Side-chain edits in a minibinder against an SmtB homolog

The starting design is a 74-residue minibinder that lays two helices against a mostly helical surface of its target, a bacterial homolog of the transcriptional repressor SmtB. Every structure here, and every gain, loss or tie, is computed rather than measured.

Target sequence: MSDCQRPNRPESLPPEHIPRVEELQTVSVLFKQLSDASRLRIFWLLCHCEACGTELAGIVEMTPPAVAHHLRLLRSSHLLVSRREGKEVYYRAADTAQSQALHHMIEEMVEISCPRDGRR

Starting design: PSEKEIARLEAKKADKFKNLMLAFALFISAATSFDDGDSSVSKKEVDRLIDELEDADKAFLKARKAVKKAKDDQ

The binder's first helix supplies a hydrophobic strip. F17, L20, M21 and F24 gather around target M105, while A25 meets target T26 and L30, and F27 lies against target Q98. At either end of the strip, K13 forms a salt bridge with target E108 and D35 a hydrogen bond with target H78. The second helix runs alongside, with L53, E54, D57, F60, L61 and R64 touching the target's stretch from A97 to E108. Edits are always to the binder, and each variant is made from the running best, initially this design.

The first variant is R64S, at an arginine in the second helix that forms a salt bridge with target E107. The edit is predicted to diminish binding and is dropped. The model cannot place this binder reliably, so there are no new contacts to read. Serine is short and uncharged, which makes the lost charge pair a likely cause.

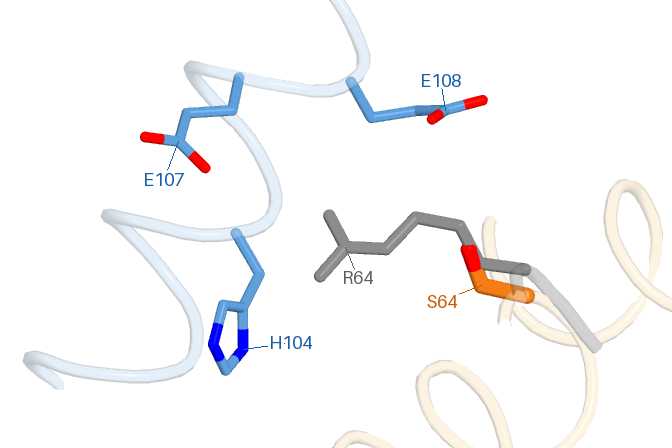
R64S near target H104, E107 and E108, with the old side chain gray, the new one orange and target residues blue. These views use one predicted model apiece and draw its polar contacts as dashes; the text counts only contacts that most of the models share.

Next come F24Y, D57Q and F60V together. F24 rests on target Q98, L102 and M105; D57 touches target A101 and hydrogen-bonds to H104; F60 lies against target H104 and E108. The combination is computed to be unfavorable, and the start remains the running best. No dependable arrangement emerges. A hydroxyl in a greasy site, an altered hydrogen bond or a missing ring could each hurt, but their effects cannot be separated.

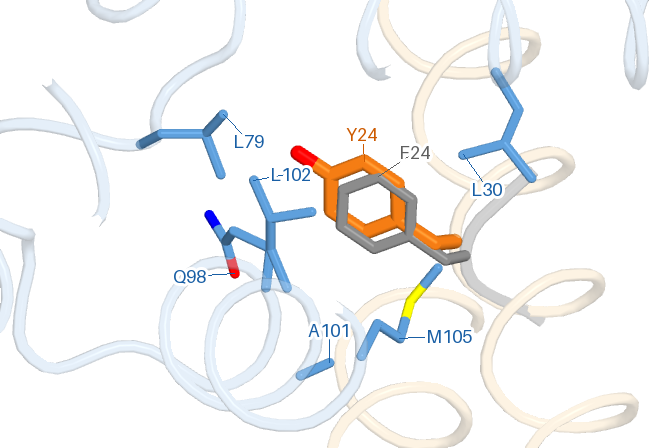
F24Y, laid onto the earlier design's pose, among target L30, L79, Q98, A101, L102 and M105.

A25M lengthens a small first-helix residue that touches target T26 and L30. By the model, this variant is about as likely to bind as the running best, which stays in place. The methionine reaches target V27 and F31 instead, while binder E54 loses contact with target A97. The longer side chain seems to trade one set of contacts for another of similar value.

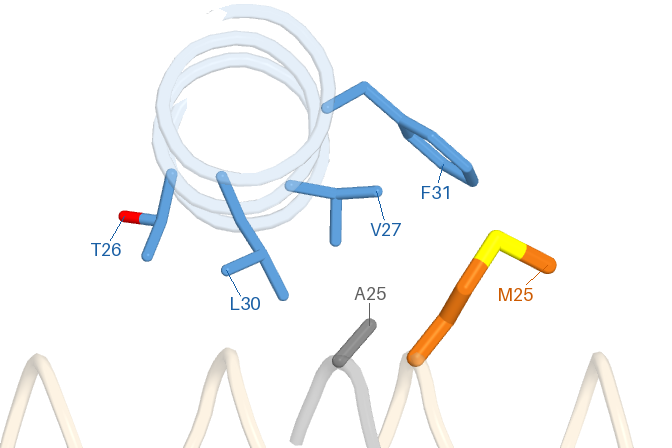
A25M beside target T26, V27, L30 and F31.

Another variant combines S29L and D35H in the first helix with I50Y in the second. S29 only grazes target T26, D35 hydrogen-bonds to target H78, and I50 just brushes target A97 and Q98. The set is predicted to boost binding and becomes the running best. The binder shifts on the target: L29 settles against target P19, E23 and V27, H35 has no consistent partner, and Y50 lies on target A97 and hydrogen-bonds to its backbone. Binder F24 and A25 also gain target F31, and binder I28 gains target L30. Tyrosine's reach and hydroxyl offer a plausible explanation, though this variant cannot assign credit to any one edit.

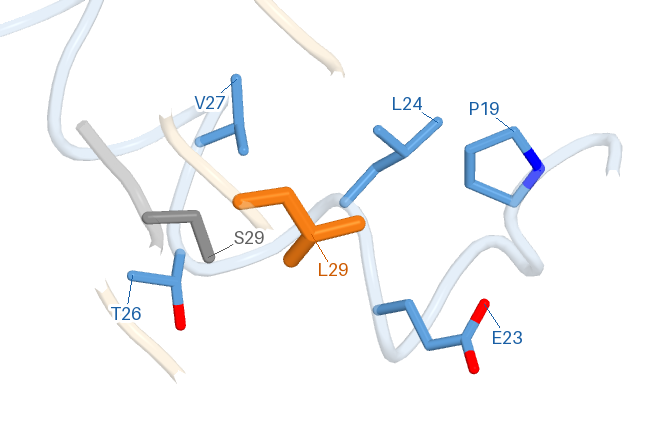
S29L beside target P19, E23, L24, T26 and V27.

L20V shortens a leucine in the hydrophobic strip that presses on target M105. The variant is far less likely to bind, by the model, and is set aside. Its position on the target is uncertain. Valine is still hydrophobic, but it reaches less far and suits a helix less well, so hydrophobicity alone is probably not enough here.

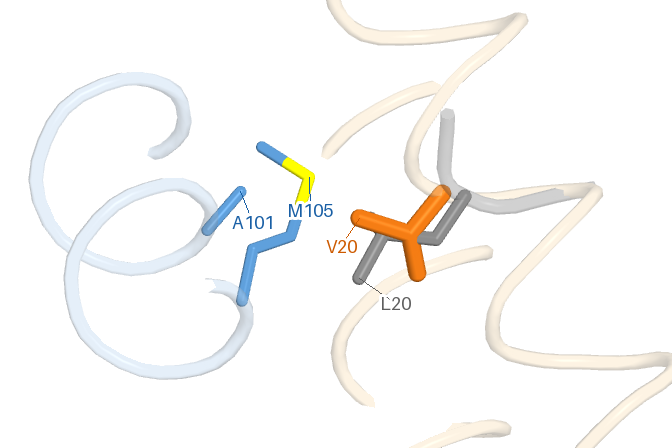
L20V beside target A101 and M105.

K13L replaces the first-helix lysine that both leans on target E108 and forms a salt bridge with it. The edit is computed to be strongly unfavorable and is not kept. No well-defined complex results. Leucine could mimic part of lysine's hydrocarbon stem but has no charge to offer the glutamate, which suggests that the salt bridge matters.

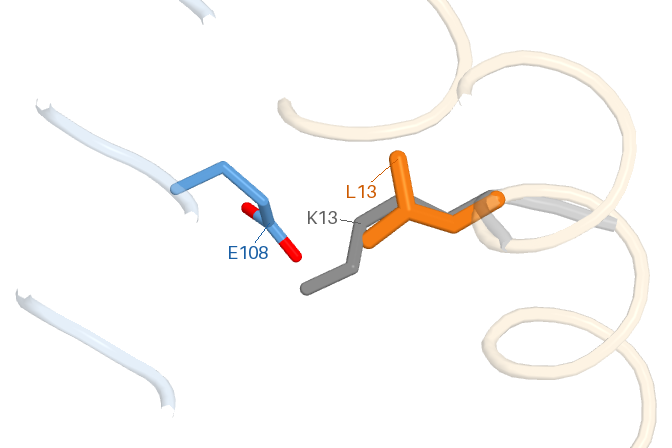
K13L, laid onto the earlier design's pose, with target E108.

One helical turn along, F17N changes a phenylalanine that spans target M105, E108 and M109. This is predicted to diminish binding greatly, leaving the running best unchanged. The model finds no trustworthy placement. A small polar amide is presumably a poor substitute for a broad ring lying across two methionines.

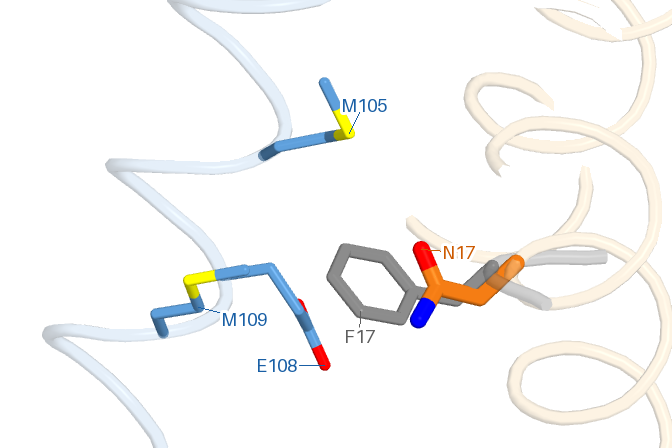
F17N, laid onto the earlier design's pose, with target M105, E108 and M109.

L29S restores the starting serine in place of the leucine that contacts target P19, E23 and V27. The edit is computed to be favorable, and the new running best carries only D35H and I50Y. S29 makes just a glancing contact with target V29, but the strip rearranges: binder L20 gains target A101, M21 gains target L30, and F24 gains target Q33. Meanwhile F24 and A25 leave target F31, and I28 leaves target L30. The leucine may have been drawing the helix away from a better fit. The earlier gain evidently did not need it, so a residue can make new contacts without helping the design.

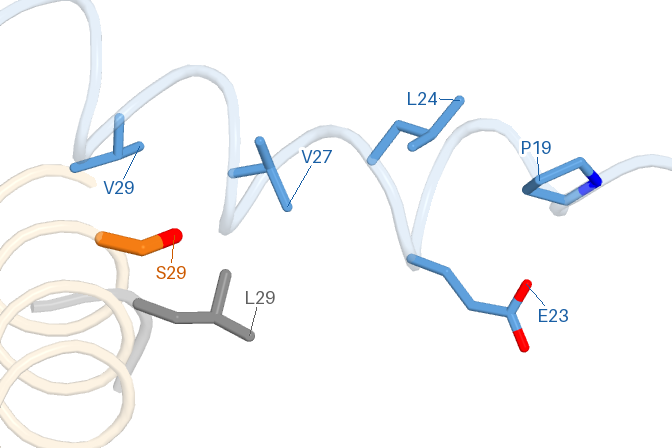
L29S near target P19, E23, L24, V27 and V29.

I28M alters the neighboring isoleucine, which sits against target V29 and Q98. By the model, the variant is more likely to bind, and it becomes the running best. M28 keeps target Q98 and exchanges target V29 for S77 and the loop residue L79, while binder K13 picks up packing against target E108. Methionine's longer, unbranched chain probably lets it bend toward a surface that isoleucine cannot reach.

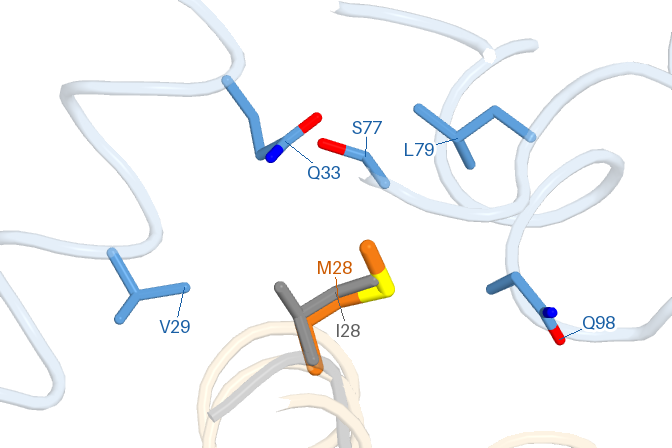
I28M among target V29, Q33, S77, L79 and Q98.

F17R puts arginine in place of the ring covering target M105, E108 and M109. The edit is computed to be highly unfavorable and is discarded. The binder has no clearly defined seat. Although arginine could in principle pair with target E108, bringing a charge onto the two methionines probably costs more than that pairing could return.

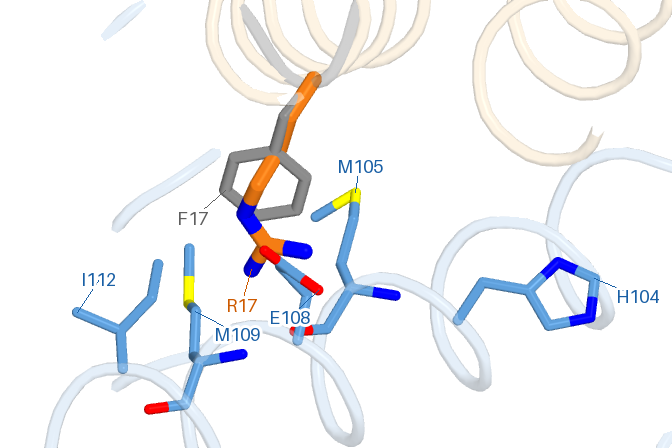
F17R, laid onto the earlier design's pose, with target H104, M105, E108, M109 and I112.

F17I replaces the same ring, again on target M105, E108 and M109, with isoleucine. It is predicted to diminish binding, so F17 stays. I17 still touches target M105 and E108 but no longer reaches M109. The loss is milder than with asparagine or arginine, suggesting that this site needs a nonpolar side chain and also rewards phenylalanine's size.

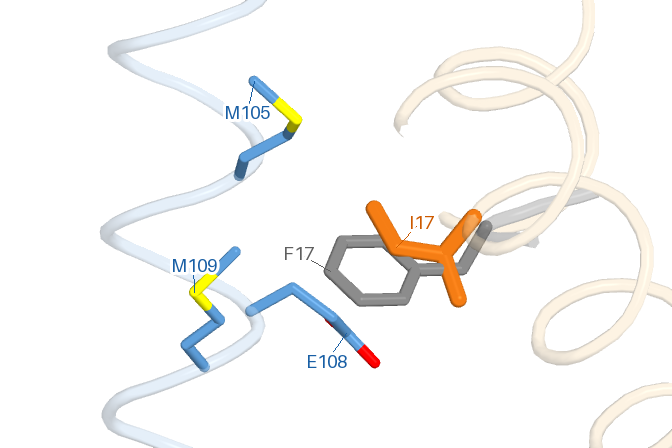
F17I beside target M105, E108 and M109.

S29L, H35N and D57Y are then made together. In the running best, S29 skims target V29, H35 now rests against target H78, and D57 hydrogen-bonds to target H104. The variant is much less likely to bind, by the model, and none of its edits is retained. Its contacts cannot be read with confidence. Leucine at 29 has already fared worse than serine, and a bulky tyrosine at 57 might crowd target H104, but the edit at 35 could contribute too.

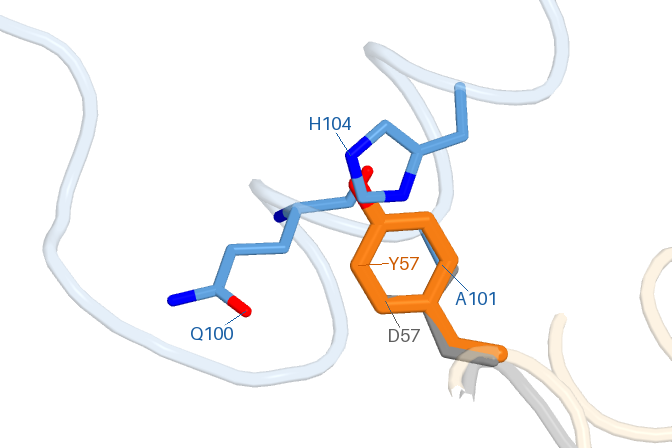
D57Y, laid onto the earlier design's pose, with target Q100, A101 and H104.

The next variant carries L22Y, A25L and Y50V. L22 lightly brushes target T26, A25 sits against that same threonine, and Y50 holds target A97 through packing and a backbone hydrogen bond. These edits are predicted to diminish binding sharply and are dropped. Y22 finds no lasting contact, L25 meets target V27 and L30, and V50 scarcely reaches target A97 and Q98. Binder D57 gains target A101, but L20, M21 and F24 lose target A101, L30 and Q33, respectively. Both the missing hydrogen bond and a disturbed strip are plausible causes.

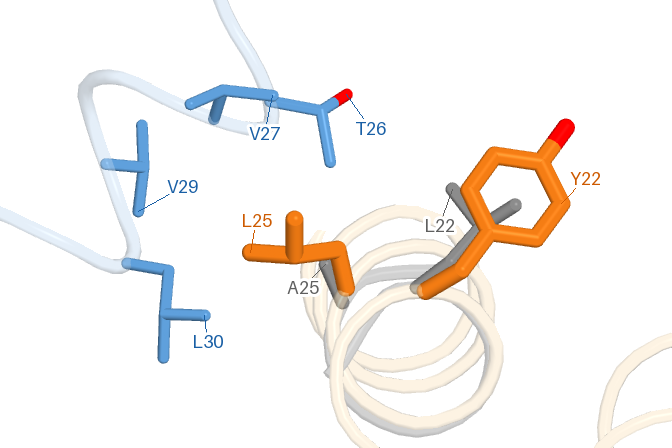
A25L and L22Y near target T26, V27, V29 and L30.

K13R, F24T and Y50F also come as a group. K13 pairs with target E108, F24 nestles among target Q33, Q98, L102 and M105, and Y50 bonds to the backbone of target A97. The group is computed to be very unfavorable, and the running best stands. The model settles on no reliable complex. Arginine preserves the charge, whereas threonine gives up a large ring and phenylalanine lacks tyrosine's hydroxyl. The latter two look more suspect on chemical grounds, though neither is isolated.

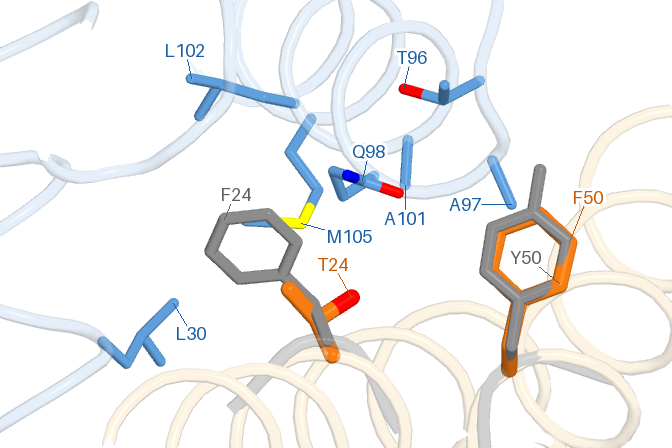
F24T and Y50F, laid onto the earlier design's pose, with target L30, T96, A97, Q98, A101, L102 and M105.

L20Q changes the leucine that now touches both target A101 and M105. By the model, this variant is far less likely to bind, and L20 is kept. The binder's placement is again unresolved. Glutamine has the length that valine lacks but ends in a polar group, so the two results together suggest a need for both reach and hydrophobicity.

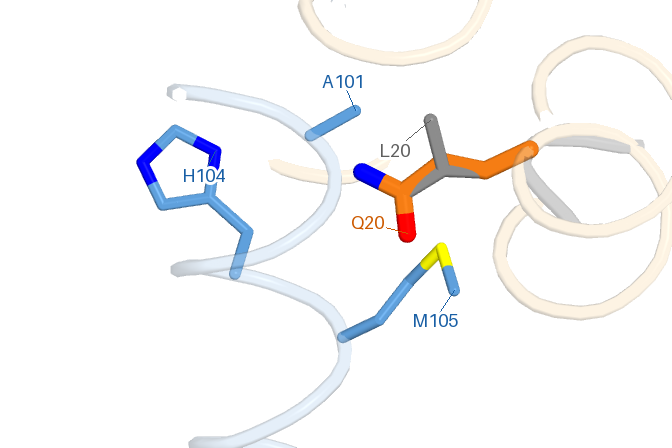
L20Q, laid onto the earlier design's pose, with target A101, H104 and M105.

Y50S substitutes serine for the tyrosine that lies on target A97 and hydrogen-bonds to its backbone. The edit is predicted to diminish binding and is not carried forward. S50 hardly touches target A97, the hydrogen bond is gone, and binder M21 loses target L30. This single edit supports a role for tyrosine itself, whose ring likely provides packing and holds the hydroxyl within reach of the backbone.

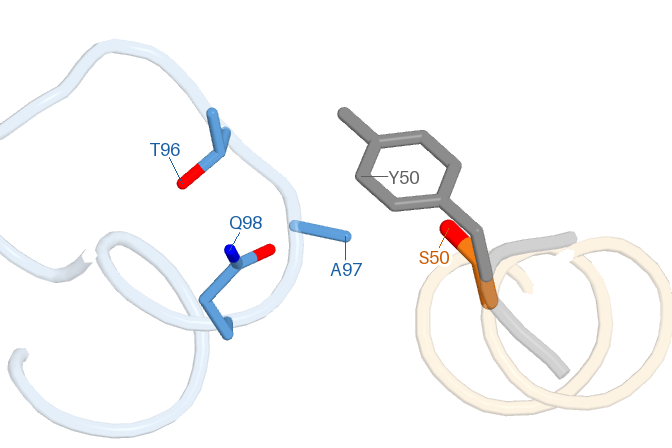
Y50S beside target T96, A97 and Q98.

The best design overall is the start with I28M, D35H and I50Y. By the model, it is far more likely to bind than the start, and its interface is predicted with confidence.

Final design: PSEKEIARLEAKKADKFKNLMLAFALFMSAATSFHDGDSSVSKKEVDRLYDELEDADKAFLKARKAVKKAKDDQ

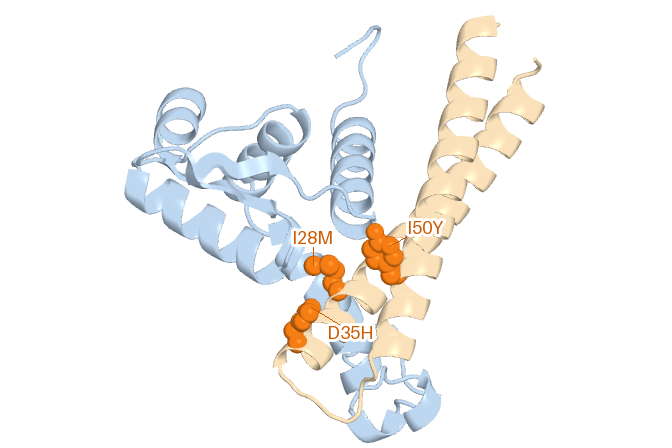
The whole final complex, with the target pale blue, the binder pale orange and side chains that differ from the start as orange spheres.

The predictions favor a binder that covers target M105 and its neighbors with well-fitted hydrophobic side chains. The clearest preferences are a large nonpolar ring at binder position 17 and leucine at 20. M21 and F24 complete that cluster, though M21 is never edited and F24 is edited only alongside other residues. Farther along, the predictions favor a flexible methionine at 28 reaching target S77 and L79, and a tyrosine at 50 reaching the backbone of target A97.

Around this core, they favor positive charges at binder positions 13 and 64, facing target E108 and E107. The best design also has D57 hydrogen-bonded to target H104, F60 against target H104 and E108, and H35 against target H78, but their individual contributions remain untested. The edits to avoid are those that shrink the core residues or make them polar, remove either salt bridge, or shorten Y50. Extra bulk facing target T26 and V27 brings no predicted benefit: alanine does about as well as methionine at 25, and serine does better than leucine at 29.